Designing a minibinder against PqqD

The binder covers a surface of strands, loops and neighbouring helices on pyrroloquinoline quinone biosynthesis protein PqqD from Cyanophyceae. This surface offers an open strand edge, with hydrophobic patches and charged side chains around it.

Target sequence: MFIKIYSDTCPYLAPGVRLFWDEVRQQSFLLFPEGTLVLNKTALAILELCNCERHTVSENYTVSEIIAALTMKYPSSNLDADVNLFLSQLAARGLIRFESNKSKAK

Starting binder, 70 residues: QRELTDETLAEIADRYGITVMMIDGNGKEKPAPGYVSREAVYAMFDNIRENSSAEKADKLRADVEDVWNQ

The binder's first strand pairs with that edge through backbone hydrogen bonds from Thr19, Met21 and Ile23, while its second helix lies across the target's Phe20, Phe29 and Leu31. All structures here are generated by computer, and all binding effects are predicted from them rather than measured. Each round starts from the baseline, the best design so far, and its changes are kept only if they improve on it.

1. Introduced into the binder, Thr19→Arg gives a predicted affinity that is severely compromised. In the first strand, Thr19 rests against the target's Phe32 and makes backbone hydrogen bonds with its Glu34 and Thr36. The arginine variant cannot be placed reliably, so any explanation is an inference: a long, positive side chain may sit poorly near the target's Arg93.

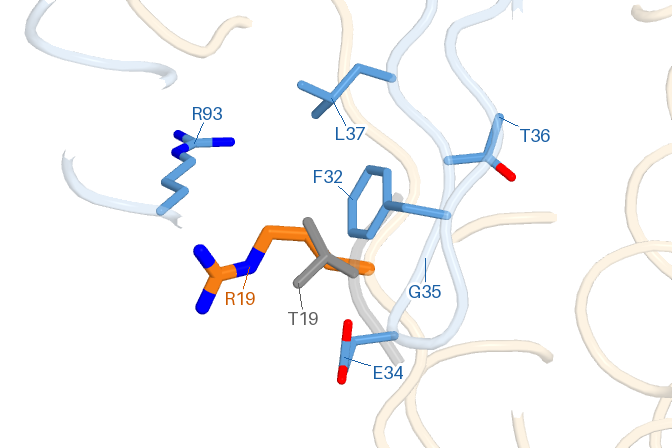
Thr19→Arg, with the old side chain in gray, the new one in orange, and target residues including Phe32, Glu34, Thr36 and Arg93 in blue. The close-ups each come from a single predicted structure, whose polar contacts are dashed; some don't hold up in repeat predictions, and the text doesn't count them.

2. If the binder is given Thr19→Ser, Val41→Ser and Lys59→Arg, it will likely bind the target better. Ser19 keeps the backbone bonds to the target's Glu34 and Thr36 but gives up the contact with Phe32. Binder positions 41 and 59, in the second and third helices, make no lasting target contact before or after. The contacts do not explain the gain, and no single change can be credited. All three enter the baseline.

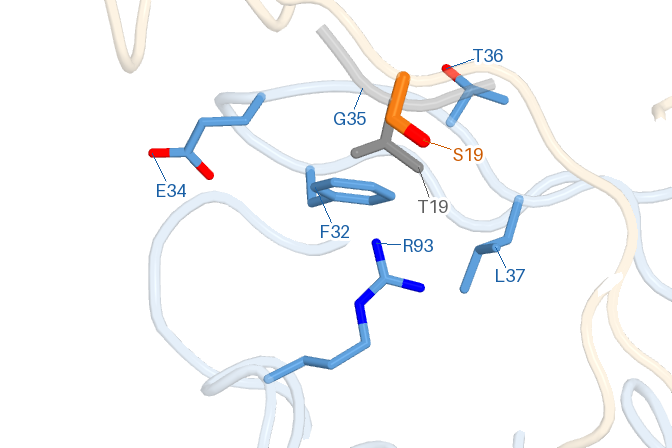
Thr19→Ser beside the target's Phe32, Glu34, Thr36 and Arg93.

3. For Asn47→Trp, the prediction is that binding holds about level. In the second helix, Asn47 touches the target's Leu31 and hydrogen-bonds to the backbone of its Gly16 and Phe32. Tryptophan keeps the Gly16 bond and lies against Gly16, Arg18, Leu31 and Phe32, while the binder's Ile18 and Asn51 lose contacts. Added packing may offset these losses, and the baseline keeps Asn47.

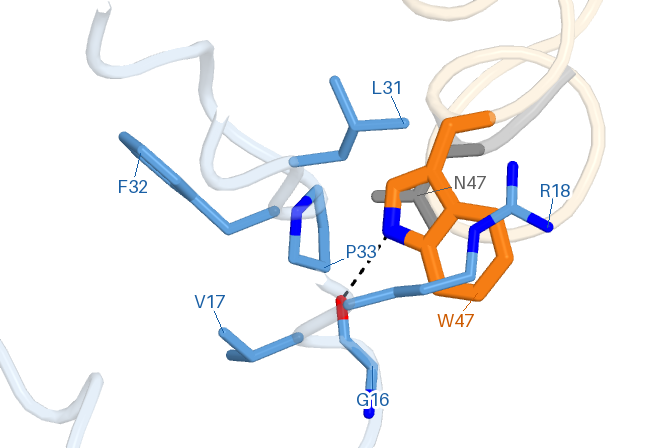
Asn47→Trp among the target's Gly16, Arg18, Leu31 and Phe32.

4. Ala40→Leu gives a modelled affinity that is greatly reduced. Ala40, in the second helix, nestles against the target's Phe20, Asp22 and Phe29. With leucine no convincing complex emerges, which suggests that the helix sits too close here to admit a larger side chain.

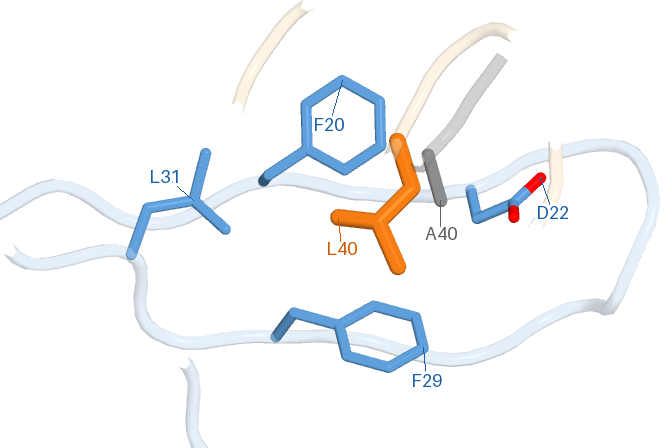
Ala40→Leu facing the target's Phe20, Asp22, Phe29 and Leu31.

5. Given Ser19→Tyr, Ile23→Thr and Glu39→Trp, the binder will likely bind the target far worse. In the baseline, Ser19 and Ile23 pair with the target's strand edge, Ile23 meets its Leu37 and Phe86, and Glu39 in the second helix lies against its Phe20, close to the like-charged Asp22. The variant has no dependable placement. Added bulk or lost hydrophobic surface could be responsible, but the effects cannot be separated.

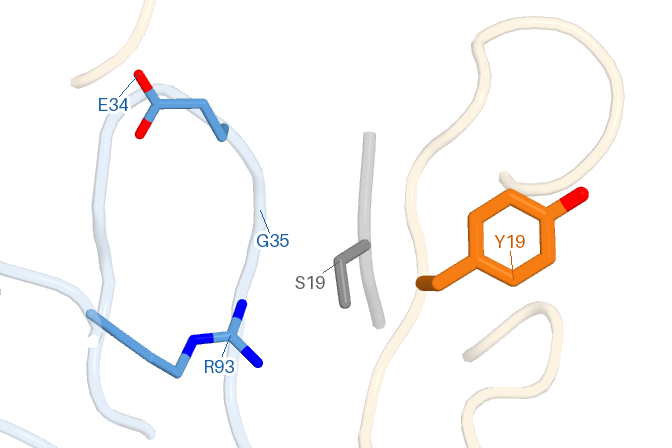
Ser19→Tyr near the target's Glu34, Gly35 and Arg93.

6. It is Ile23→Ser, Glu29→Lys and Asn47→His whose consequences come next: predicted binding worsens sharply. Ser23 still touches the target's Leu37 but no longer reaches Phe86. In the second strand, Lys29 loses the glutamate's contact with the target's Leu37 and its salt bridge to Arg93. His47 keeps a hydrogen bond to the target's Gly16 and lies against Arg18, Leu31 and Phe32. The whole binder also shifts, making blame harder to assign.

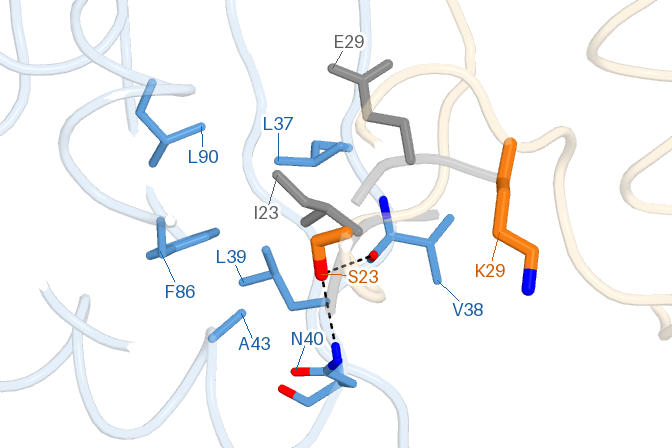
Ile23→Ser and Glu29→Lys with target residues including Leu37, Asn40, Phe86 and Leu90.

7. Introduced into the binder, Lys30→Arg gives a computed affinity that is improved. Neither side chain at this second-strand position engages the target consistently, so the contacts offer no explanation. Arg30 joins the baseline.

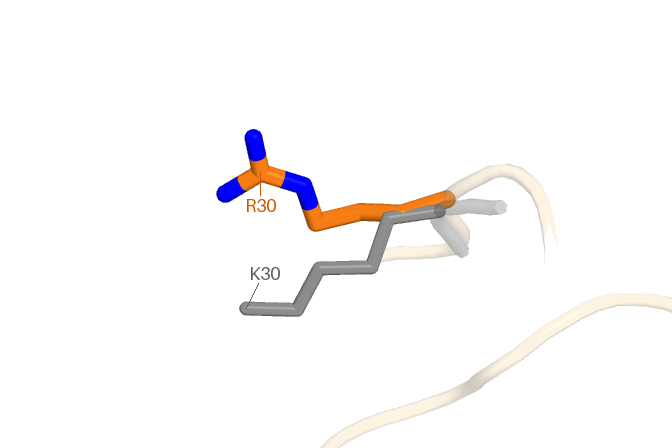
Lys30→Arg, with no target residue near enough to be drawn.

8. If the binder is given Asn26→Arg, Ile48→Phe and Lys56→Asn, it is expected to bind much worse. In the loop after the first strand, Arg26 keeps asparagine's contact with the target's Asp82 and adds a salt bridge to it. Binder position 48 in the second helix still only grazes the target's Pro33, and position 56 in the third stays out of the interface. Elsewhere the binder's Ile23 and Glu29 gain contacts while Asn51 and Ser52 lose some. The cause is unclear, but a new salt bridge evidently does not guarantee a gain.

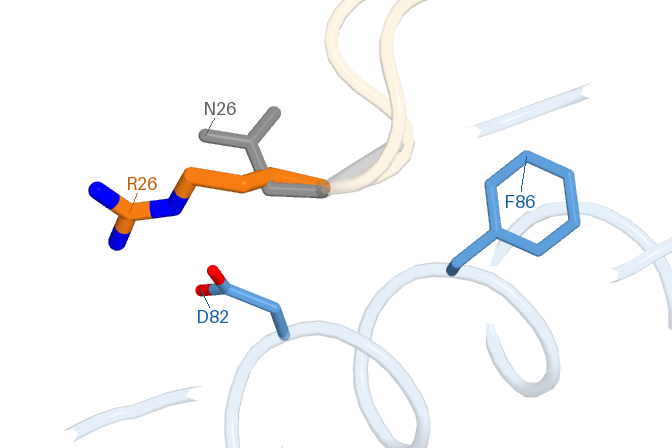
Asn26→Arg beside the target's Asp82 and Phe86.

9. With Ile23→Ser alone, predicted binding worsens greatly. Isoleucine sits against the target's Leu37, Phe86 and Leu90, and its backbone pairs with Val38 and Asn40. Serine retains only Leu37 and Val38, and new contacts from the binder's Asp24, Glu29 and Tyr35 do not compensate. A small polar group probably covers this hydrophobic patch poorly, which may also have mattered in rounds 5 and 6.

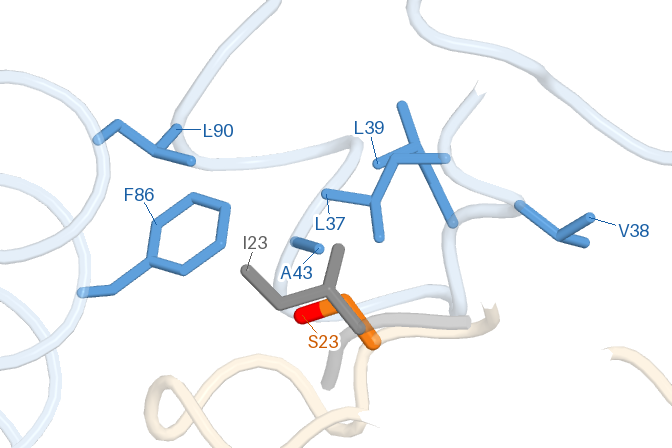
Ile23→Ser facing the target's Leu37, Val38, Phe86 and Leu90.

10. Asn26→Asp gives a predicted affinity that is far lower. The loop residue leaves the target's Asp82 and merely brushes its Leu85 and Gln89. The binder's Gly27 and Ala32 gain contacts, but Ile23 loses its backbone bond with the target's Asn40. Since the side chain hardly alters in size, repulsion between the two aspartates is a plausible cause.

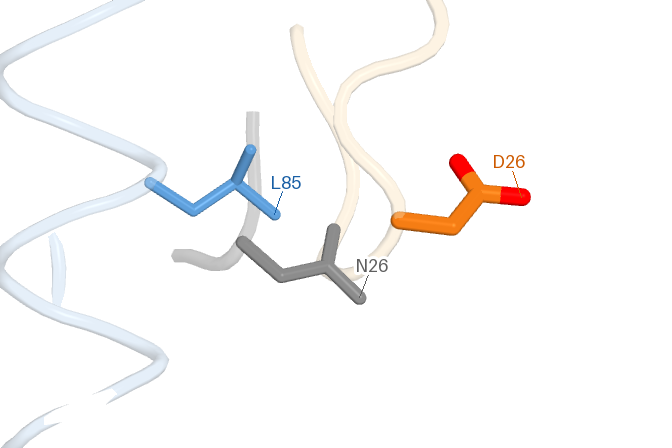
Asn26→Asp near the target's Leu85, with the old binder superimposed on the new pose.

11. Given Ser19→Pro, the binder will likely bind the target far worse. Serine's backbone bonds with the target's Glu34 and Thr36, whereas the variant finds no trustworthy bound arrangement. Proline lacks an amide hydrogen and restricts the backbone, so it probably disrupts the strand pairing.

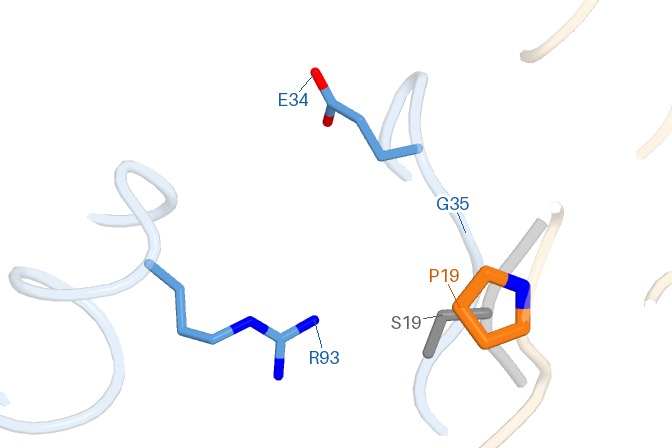
Ser19→Pro beside the target's Glu34, Gly35 and Arg93.

12. It is Glu7→Lys, Ser19→Arg and Asn51→Tyr that are considered here: modelled binding worsens. Position 7, in the binder's first helix, stays clear of the interface, and Tyr51 touches the target's Gly16 and Pro33 as asparagine does. Arg19 keeps the backbone pairing but brings a positive charge close to the target's Arg93. This fits the repulsion suggested in round 1, although the other changes may contribute.

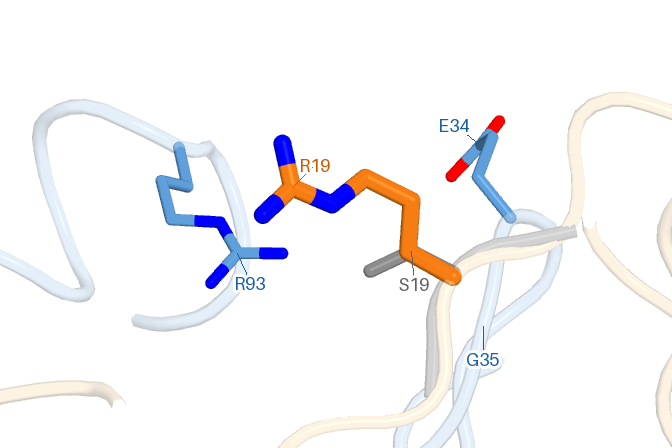
Ser19→Arg near the target's Glu34, Gly35 and Arg93.

13. Introduced alone, Asn47→His gives a predicted affinity that is roughly conserved. Histidine hydrogen-bonds to the target's backbone at Gly16 and Leu31 instead of Gly16 and Phe32, and adds packing against Arg18 and Phe32. The binder's Ile18, Ala40 and Asn51 lose contacts. As with tryptophan, gains and losses appear to cancel, and Asn47 stays.

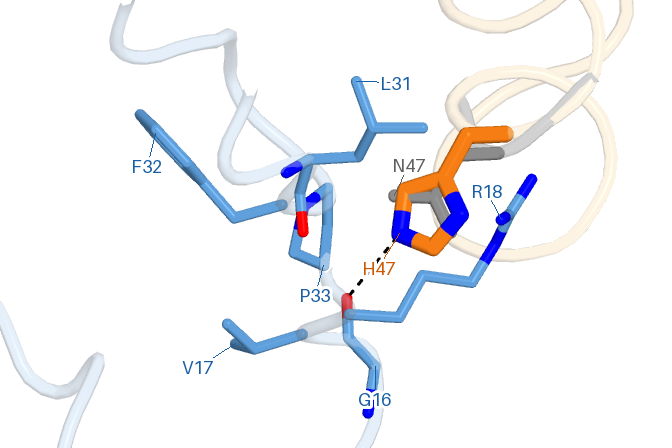
Asn47→His among the target's Gly16, Arg18, Leu31 and Phe32.

14. If the binder is given Gly25→Met, Ala40→Met and Asn47→Trp, it will likely bind much worse. Met25 loses the loop's backbone bond to the target's Asn40, and the binder's Ile23 and Asn26 lose their links to Asn40 and Asp82 respectively. Met40 trades the target's Asp22 for Thr36, while Trp47 spreads over its Gly16 to Arg18, Leu31 and Phe32. Because tryptophan alone is tolerated in round 3, the methionines are the likelier causes.

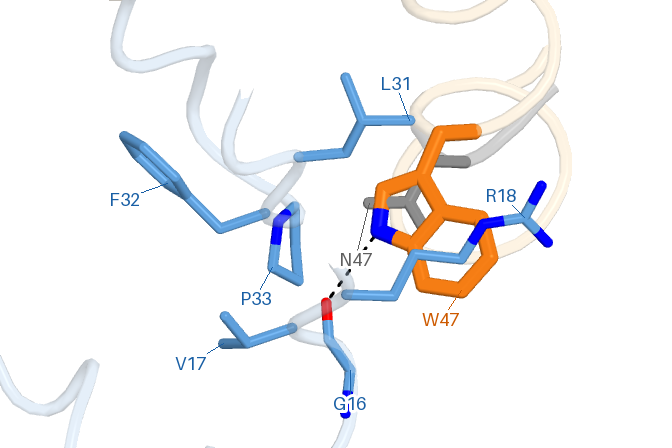
Asn47→Trp beside the target's Gly16, Val17, Arg18, Leu31 and Phe32.

15. For Ser37→Leu, the computed consequence is that binding worsens severely. Ser37, in the loop before the second helix, hydrogen-bonds to the target's Asp22. The leucine variant has no reliable position on the target, perhaps because it removes that bond and sets a bulky nonpolar group beside a charge.

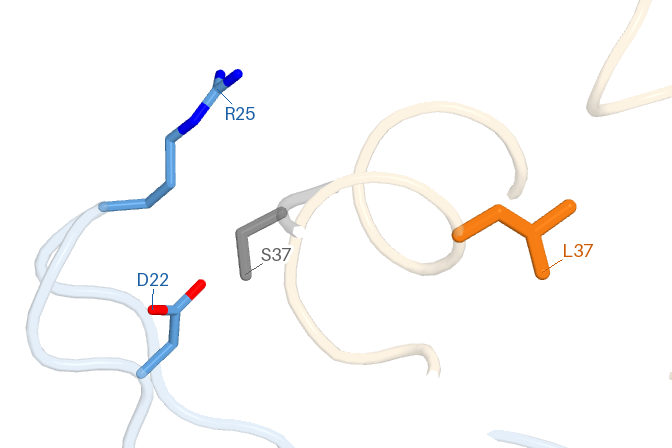
Ser37→Leu near the target's Asp22 and Arg25, with the variant superimposed on the earlier design's pose.

16. Introduced into the binder, Asp6→Leu gives a predicted affinity that is improved. Aspartate in the first helix has no persistent target contact, whereas leucine reaches the target's Val38. The binder's Glu29, Ala32 and Ser37 gain contacts with the target's Leu37, Val38 and Val24 respectively, while Ile18 parts from Glu34. Better burial of the nonpolar Val38 plausibly explains the gain, and Leu6 is kept.

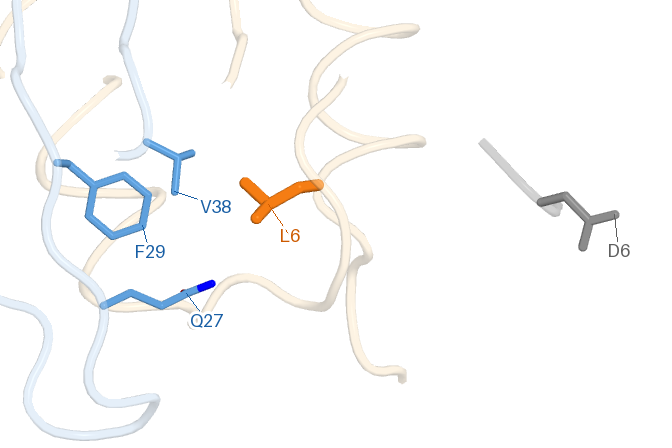
Asp6→Leu with the target's Gln27, Phe29 and Val38, the old binder superimposed on the new pose.

The best design overall carries Asp6→Leu, Thr19→Ser, Lys30→Arg, Val41→Ser and Lys59→Arg. It is predicted to bind far better than the start, and its interface is modelled with confidence.

Final binder: QRELTLETLAEIADRYGISVMMIDGNGKERPAPGYVSREASYAMFDNIRENSSAEKADRLRADVEDVWNQ

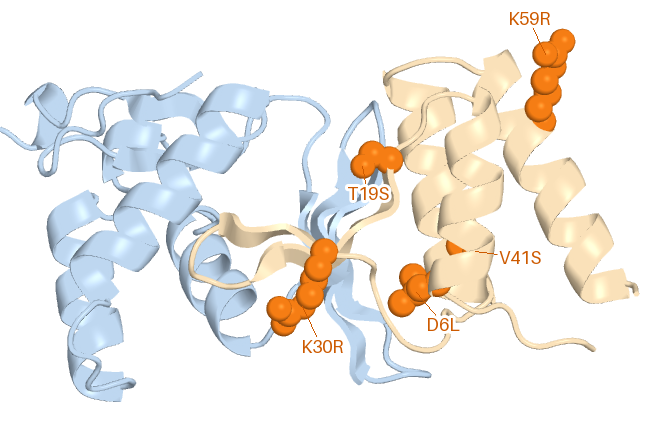
The whole final complex, with the target in pale blue, the binder in pale orange, and side chains that differ from the start as orange spheres.

The predictions favor a binder whose positions 19, 21 and 23 pair with the target's backbone from Glu34 to Asn40. They prefer a small residue such as serine at 19, hydrophobic isoleucine at 23 against the target's Leu37, Phe86 and Leu90, and leucine at 6 over its Val38. Around this core they favor neutral Asn26 beside the target's Asp82, hydrogen-bonding Ser37 at its Asp22, and compact Ala40 against its Phe29. The binder's Gly25 and its Glu29, which forms a salt bridge with the target's Arg93, seem worth keeping, though neither is tested alone. Position 47 accepts asparagine, histidine or tryptophan, and Arg30 helps for reasons the contacts do not reveal. The predictions argue against proline or arginine at 19, a small polar residue at 23, negative charge at 26, and bulky nonpolar side chains at 37 or 40.